The target is a transposase family protein from Streptomyces, possibly a single domain of it.

Target sequence: MEEVVLRLKELLFPSIANMAVLSVDVSIAVVRVDAKCTTAGAACPERGAWSARVHSSYLRFPADVPTAGRRVVLELRVRRFRCGTTLCRRRTFVEQISGLIRRHGQRTERLRSTLAALGLALAGRAGARLATVLGVSVSRSTVLRLVNALPEPK

The site spans several strands and their neighboring loops. It mixes aromatic residues (Tyr58, Phe61) and histidines (His55, His104) with many arginines, including Arg60, Arg71 and Arg80. The binder is a 92-residue minibinder that meets this surface mainly through helices 1 and 4.

Starting binder sequence: SELERLANFEIADRVLSSGIDIANDELEEDDLSEEEREAIRNFRRRARRIRRRIRRGRHISRRRLRRLRRAYDRTGDLPFRDDFEYFLELLQ

Here is the predicted structure of the unmutated complex.
Amino acid sequence: MEEVVLRLKELLFPSIANMAVLSVDVSIAVVRVDAKCTTAGAACPERGAWSARVHSSYLRFPADVPTAGRRVVLELRVRRFRCGTTLCRRRTFVEQISGLIRRHGQRTERLRSTLAALGLALAGRAGARLATVLGVSVSRSTVLRLVNALPEPK
Amino acid sequence: SELERLANFEIADRVLSSGIDIANDELEEDDLSEEEREAIRNFRRRARRIRRRIRRGRHISRRRLRRLRRAYDRTGDLPFRDDFEYFLELLQ
């Protein structure tokens, strides 16, 4: 049981070191992956002060790349930490899992990259149609927005 | 498809429930003004009403969603913005 879950984490998120998969739930229409960050604490984004004092946690629901035609949703528990510095007025911040999702992101970084690539190659309408065939329900306008959010070349 | 619609409603329920949990957690803070507290309570109240309609399979009007969005916007720093946008997309 634990071995199967460990293998799934390695298969699904091989480049993300500070993450654990807790369970995978498969239905007819969607694969839901329960996950959390495994670090002991996090650095405050304001000045980098480390904290291990958990204030609270909540769930995030970024979409990930589909599996076998099924949409994948990552149910990610993220922790809010208390910052000990007097420079931070609210004194809390939310951990970030590098490489997995952007701050406040709706989609994993790899899904964003995939959808942007589809939009660049096929434009918004065709890109959205292909994404839907592959198991990602997205609108034309969302695909175009992801293309437009790409960094400009230097 | 009907299966995709049912999955979207199921996910929308879970996303909105997370927003309600975040609101409850934020209301435990000692450093909120009464105005901030009331904004969060108002968002939570409207979110609970919409969640009940989702669970009963009822239509969610654009007017209800606009009111929910305005209520969310007044909360300021509630860390639910991107998942709220996802919630709105699921109900399209």
């Amino acid at each position: 049981m634990e071995e199967v879950v460990l293998r799934l984490k390695e298969l699904l998120f091989p480049s993300i070191a500070n993450m654990a998969v807790l369970s995978v739930d498969v239905s007819i229409a969607v694969v839901r992956v329960d996950a959390k960050c495994t670090t002991a604490g996090a650095a405050c984004p304001e000045r980098g002060a480390w904290s291990a004092r958990v204030h609270s946690s909540y769930l995030r629901f970024p979409a990930d790349v589909p599996t076998a035609g099924r949409r994948v949703v990552l149910e990610l528990r993220v922790r809010r930490f208390r910052c000990g510095t007097t420079l931070c007025r609210r004194r809390t911040f939310v951990e970030q899992i590098s490489g997995l999702i952007r701050r406040h992101g709706q989609r994993t970084e790899r899904l964003r990259s995939t959808l942007a690539a589809l939009g660049l190659a096929l434009a918004g309408r065709a890109g959205a149609r292909l994404a839907t065939v592959l198991g990602v329900s997205v609108s034309r306008s969302t695909v175009l927005r992801l293309v437009n959010a790409l960094p400009e070349p230097k | 498809s009907e299966l995709e619609r049912l999955a979207n409603f199921e996910i929308a329920d879970r996303v909105l429930s997370s927003g309600i949990d975040i609101a409850n957690d934020e209301l435990e803070e000692d450093d909120l003004s009464e105005e901030e507290r009331e904004a969060i309570r108002n968002f939570r109240r409207r979110a609970r009403r919409i969640r009940r309609r989702i669970r009963r399979g009822r239509h969610i009007s654009r007017r209800r969603l606009r009111r929910l969005r305005r209520a969310y916007d007044r909360t300021g720093d509630l860390p639910f913005r991107d998942d709220f946008e996802y919630f709105l997309e699921l109900l399209q």

All structures and effects on binding here are computed, with a model judging each interface, and none is measured. Each mutant is built on and compared with the baseline, the best design so far. Mutations always refer to the binder.

## Mutant 1

What happens when N8D/D25E/E26Y/Y86H alters both helices?

Result: Computed binding goes down, and the model cannot place the binder reliably. In the baseline, binder Asn8 and Asp25 hydrogen-bond to target Arg71 and Ser56. Binder Glu26 forms salt bridges with target Arg80 and Arg90, while binder Tyr86 rests against target Phe61 and Gln106. With all of these changed together, no single mutation can be blamed.

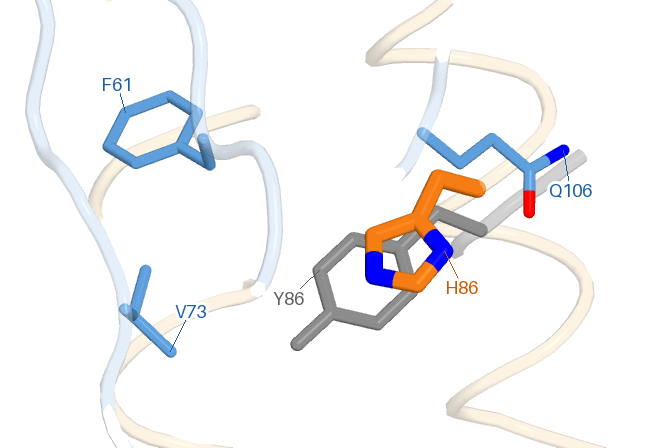
Y86H near target Phe61, Val73 and Gln106, with the old side chain gray, the new one orange and target residues blue. Here and below, any dashes link polar atoms that lie close in one sampled model; the discussion ignores those that don't recur across predictions.

## Mutant 2

How does helix 1 respond to A7R/E26F?

Result: The mutant is less likely to bind, by the model, and its pose is uncertain. Phenylalanine cannot reproduce binder Glu26's salt bridges, and binder Arg7 brings positive charge to a position that grazed target Arg71. Either could be costly.

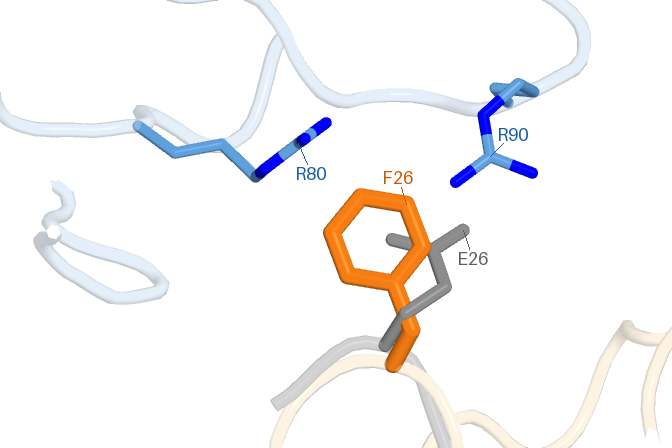
E26F overlaid on the baseline pose, beside target Arg80 and Arg90.

## Mutant 3

What if N8Y/E29I swaps two polar residues for greasier ones?

Result: Computed binding stays about level. Binder Tyr8 lies against target Arg71, replacing a hydrogen bond with packing. Binder Ile29 loses the glutamate's hydrogen bond to target His55 and only brushes target Arg90. Neither hydrogen bond appears essential.

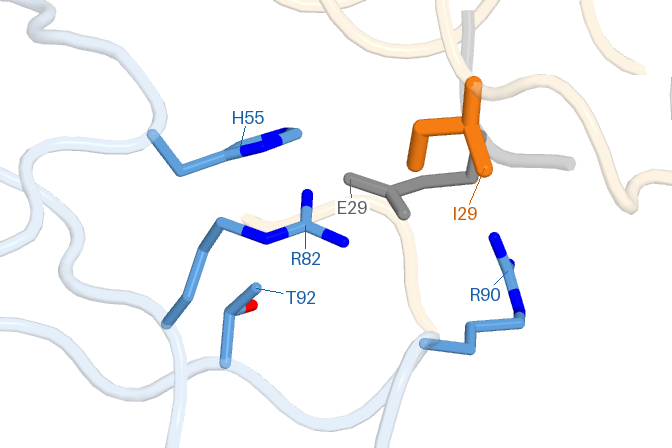
E29I with target His55, Arg82, Arg90 and Thr92.

## Mutant 4

What comes of E4Q/R14E, which removes one charge and reverses another?

Result: Down goes computed binding, with no dependable pose. Binder Glu4 had hydrogen-bonded to target Ser137. Binder Arg14, although near target Arg32, had packed against target Phe61 and paired with target Glu75. A glutamate there would face its own charge, a plausible cause that this double mutant cannot isolate.

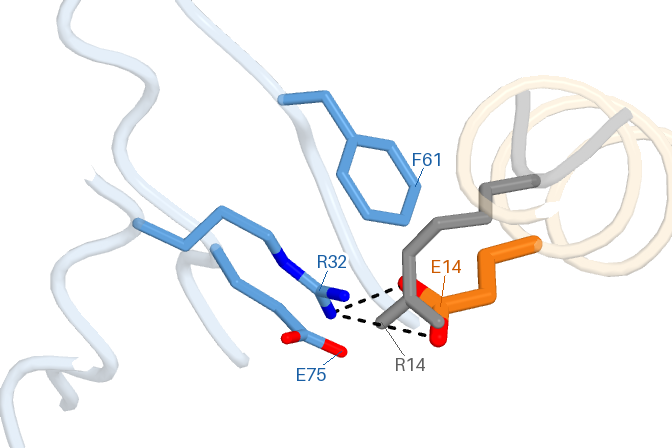
R14E among target Arg32, Phe61 and Glu75.

## Mutant 5

Does L90F, on helix 4, make a difference?

Result: The model finds it about as likely to bind. Binder Phe90 packs against target Arg71, which leucine hardly reached, while binder Tyr86 trades target Phe61 for Ala63. These shifts may cancel.

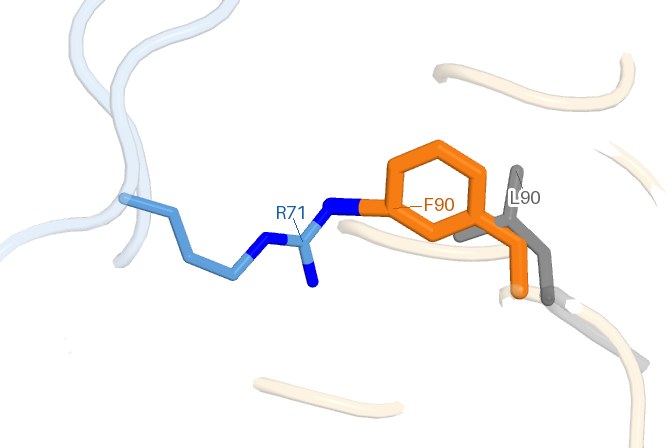
L90F beside target Arg71.

## Mutant 6

What does an aromatic ring do in D83Y?

Result: Binding becomes less likely, by the model, which settles on no trustworthy pose. Binder Asp83 had nestled against target Arg60 in a salt bridge. Tyrosine lacks the charge and needs more room, so this spot probably prefers a small acid.

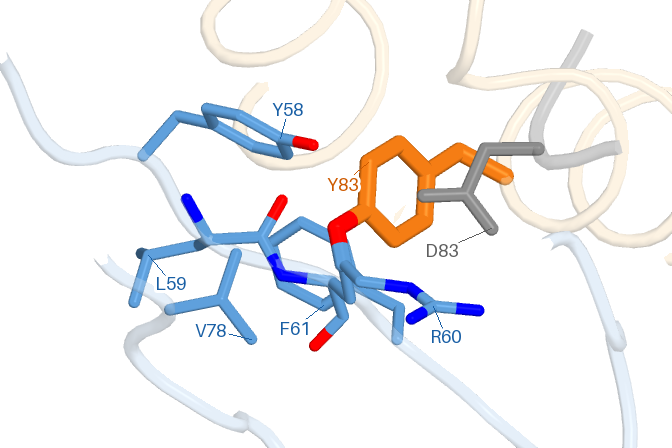
D83Y with target Tyr58, Leu59, Arg60, Phe61 and Val78.

## Mutant 7

How much does the acid-to-amide swap E85Q matter?

Result: Computed binding goes up sharply, making this the new baseline. Binder Glu85 only skimmed target Gln106, and Gln85 has no lasting contact. Elsewhere, binder Ala7, Glu10 and Ile11 gain contacts with target Ala29, Ser27 and Val73, while binder Ser18, Asp25 and Glu29 lose hydrogen bonds. Helix 1 seems to settle differently, but the contacts do not explain the size of the gain.

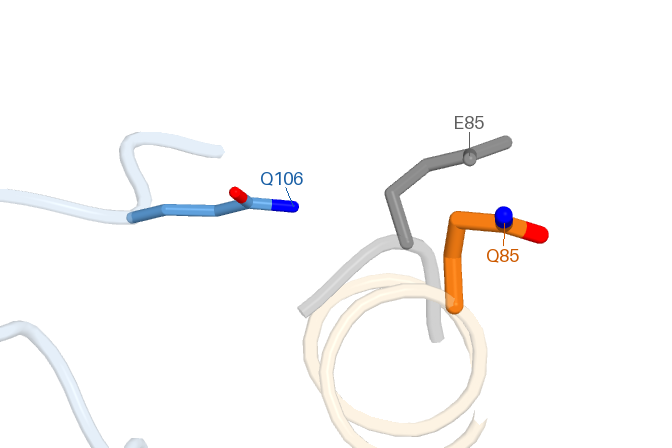
E85Q near target Gln106.

## Mutant 8

What follows from shortening a side chain with D25A?

Result: By the model, this mutant is less likely to bind. Neither binder Asp25 nor Ala25 holds a steady target contact, and binder Tyr86 picks up packing with target Phe61. The contacts leave the drop unexplained.

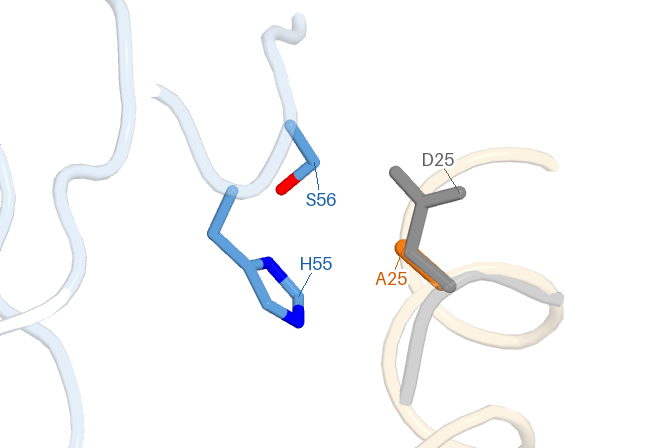
D25A near target His55 and Ser56, with the old binder overlaid on the new pose.

## Mutant 9

How does the same mutation fare within I22V/D25A/E29L/Y72F?

Result: The design is far more likely to bind, by the model, and becomes the baseline. Binder Val22 keeps isoleucine's packing against target Tyr58. Two previously idle binder positions now engage target His55: Ala25 through a backbone hydrogen bond and Leu29 through packing. Binder position 72 still makes no steady contact.

Binder Ser18 also regains its hydrogen bond to the backbone of target Leu59, and binder Asp31 pairs with target Arg91, although contacts at binder positions 4, 7 and 10 fade. Smaller, nonpolar side chains may let the end of helix 1 sit closer. The credit belongs to the set, since D25A alone was unfavorable.

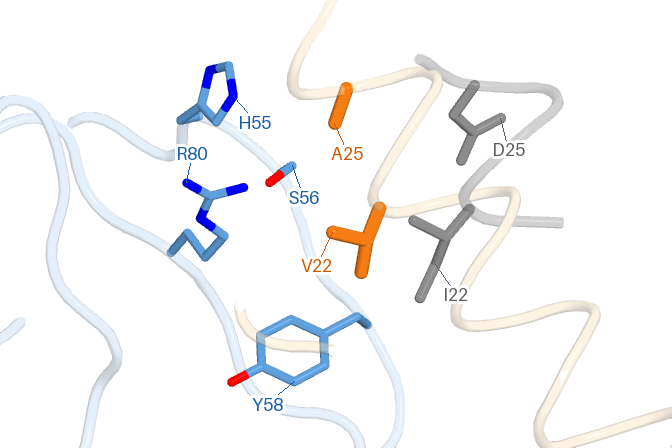
I22V and D25A with target His55, Ser56, Tyr58 and Arg80.

## Mutant 10

Where does L3M/I11R/R14M/D31S take the design?

Result: Computed binding falls steeply, and no convincing pose emerges. Binder Leu3 and Ile11 had packed against target Ile28 and Val30, while binder Arg14 and Asp31 paired with target Glu75 and Arg91. Removing both salt bridges while putting a charge at a hydrophobic contact offers several possible causes.

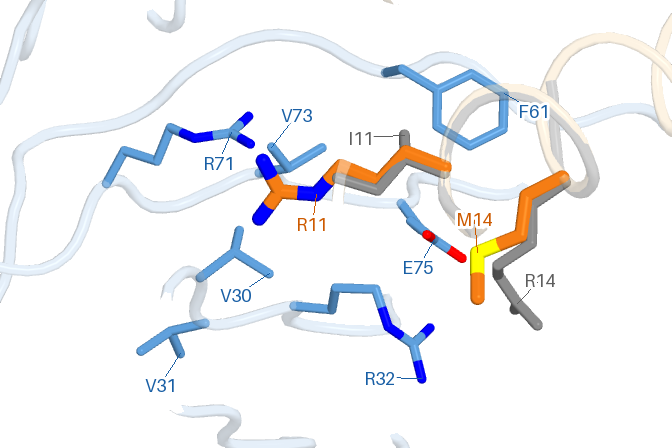
R14M and I11R overlaid on the baseline pose, near target Val30, Arg32, Phe61 and Glu75.

## Mutant 11

What is the effect of P79L in a binder loop?

Result: The model rates binding much less likely. Binder Pro79 fitted against target Tyr58 and Arg80, whereas leucine only grazes Arg80. Other contacts rearrange, with binder Ile11 moving from target Val30 to Phe61. Losing proline's compact fit without a good local substitute may unsettle the interface.

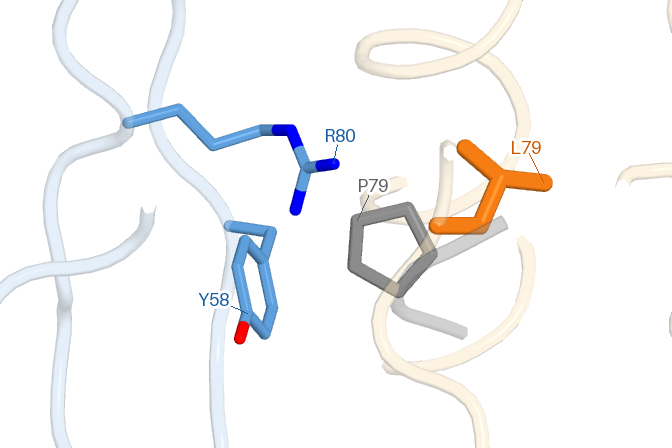
P79L beside target Tyr58 and Arg80.

## Mutant 12

What about two smaller or less charged residues, L32V/D82T?

Result: Computed binding goes up, and both mutations join the baseline. Binder position 32 loses a faint contact with target Arg91. Binder Thr82 gives up aspartate's salt bridge to target Arg60, but hydrogen-bonds to the backbone of target His104 and packs against His104 and Gln106. Binder Ser18 adds packing with target Leu59. Threonine's fit in this target loop is a plausible source of the gain, though it is not tested alone.

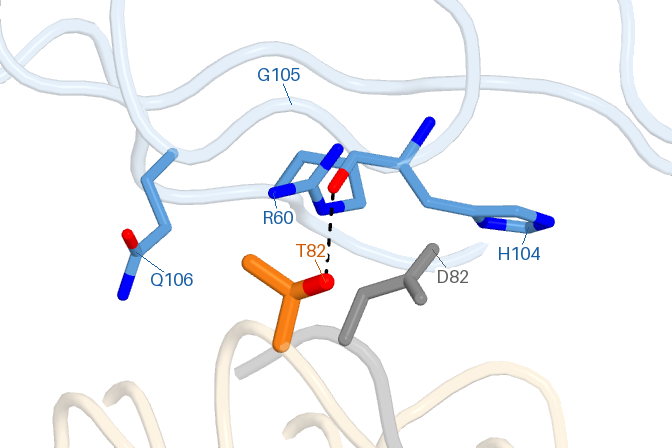
D82T with target Arg60, His104, Gly105 and Gln106.

## Mutant 13

How do the binder's loops take L29F/P79E?

Result: There is little change in computed binding, so the baseline stands. Binder Phe29 keeps leucine's contacts with target His55 and Thr92 and adds Arg91. Binder Glu79 leaves target Tyr58 but forms salt bridges with target Arg80 and Arg103, perhaps compensating as leucine could not. Meanwhile, binder Ala25 and Asp83 each lose a hydrogen bond.

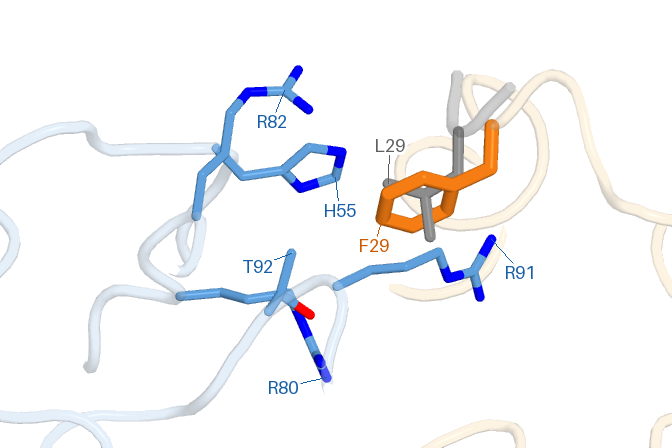
L29F with target His55, Arg80, Arg82, Arg91 and Thr92.

## Mutant 14

What if E4V/E26I makes two acids hydrophobic?

Result: Computed binding takes a large fall, leaving the pose unresolved. Binder Glu4 had only marginal contact, whereas binder Glu26 paired with target Arg80. That salt bridge is the likelier loss, since every mutant replacing Glu26 fares worse, though always alongside other mutations.

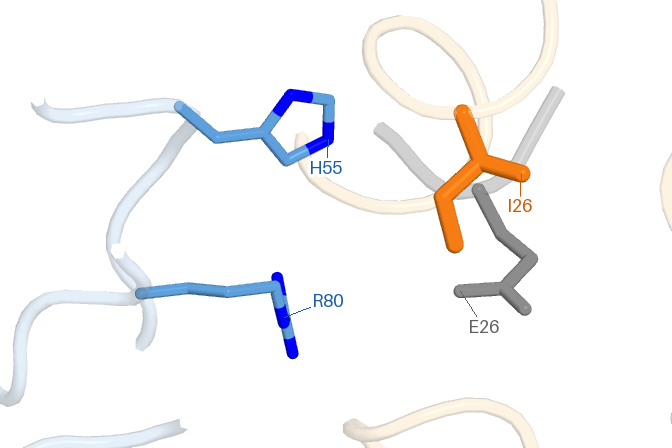
E26I near target His55 and Arg80.

## Mutant 15

What does N8V/E28N do along helix 1?

Result: This mutant is far less likely to bind, by the model. Binder Val8 loses contact with target Arg71, which both asparagine and tyrosine reached. Binder position 28 stays marginal beside target His55. Binder Thr82 gains a hydrogen bond to target Arg60, but binder Pro79 slips off target Arg80. Losing touch with Arg71 may contribute.

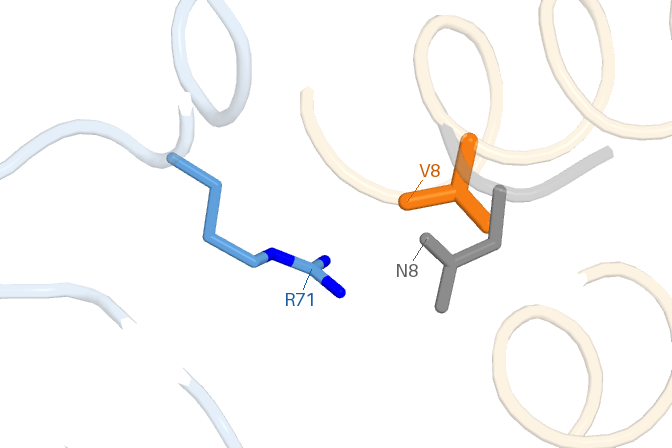
N8V beside target Arg71.

## The final design

The best design is mutant 12, which carries I22V/D25A/E29L/L32V/Y72F/D82T/E85Q. The model is confident in its interface and finds it far more likely to bind than the starting design.

Final binder sequence: SELERLANFEIADRVLSSGIDVANAELELDDVSEEEREAIRNFRRRARRIRRRIRRGRHISRRRLRRLRRAFDRTGDLPFRTDFQYFLELLQ

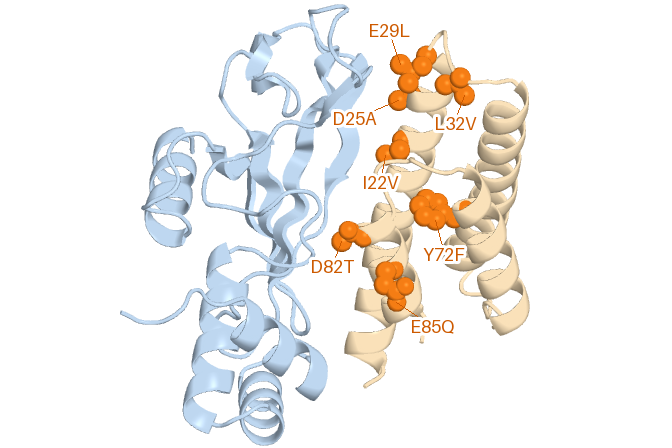
The final complex, with the target pale blue, the binder pale orange and side chains that differ from the start as orange spheres.

## What this target wants

The predictions favor nonpolar packing along helix 1, with binder Leu3, Ile11, Val15 and Val22 against target Ile28, Val30, Phe61 and Tyr58. Binder Ser18 adds a hydrogen bond to the target's backbone, and binder Tyr86 also covers target Phe61. Near target His55, they favor binder Ala25 together with leucine or phenylalanine at position 29.

Matched charges surround this packing: binder Glu26, Asp31 and Asp83 face target Arg80, Arg91 and Arg60, and binder Arg14 faces target Glu75. The model also favors a residue at binder position 8 that engages target Arg71, proline or possibly glutamate at 79, a small polar threonine at 82, and neutral glutamine at 85.

The changes to avoid, by these predictions, are tyrosine at binder position 83, leucine at 79, and D25A without its companions. Replacing binder Glu26 or Arg14 also looks risky, although that evidence comes only from combined mutations.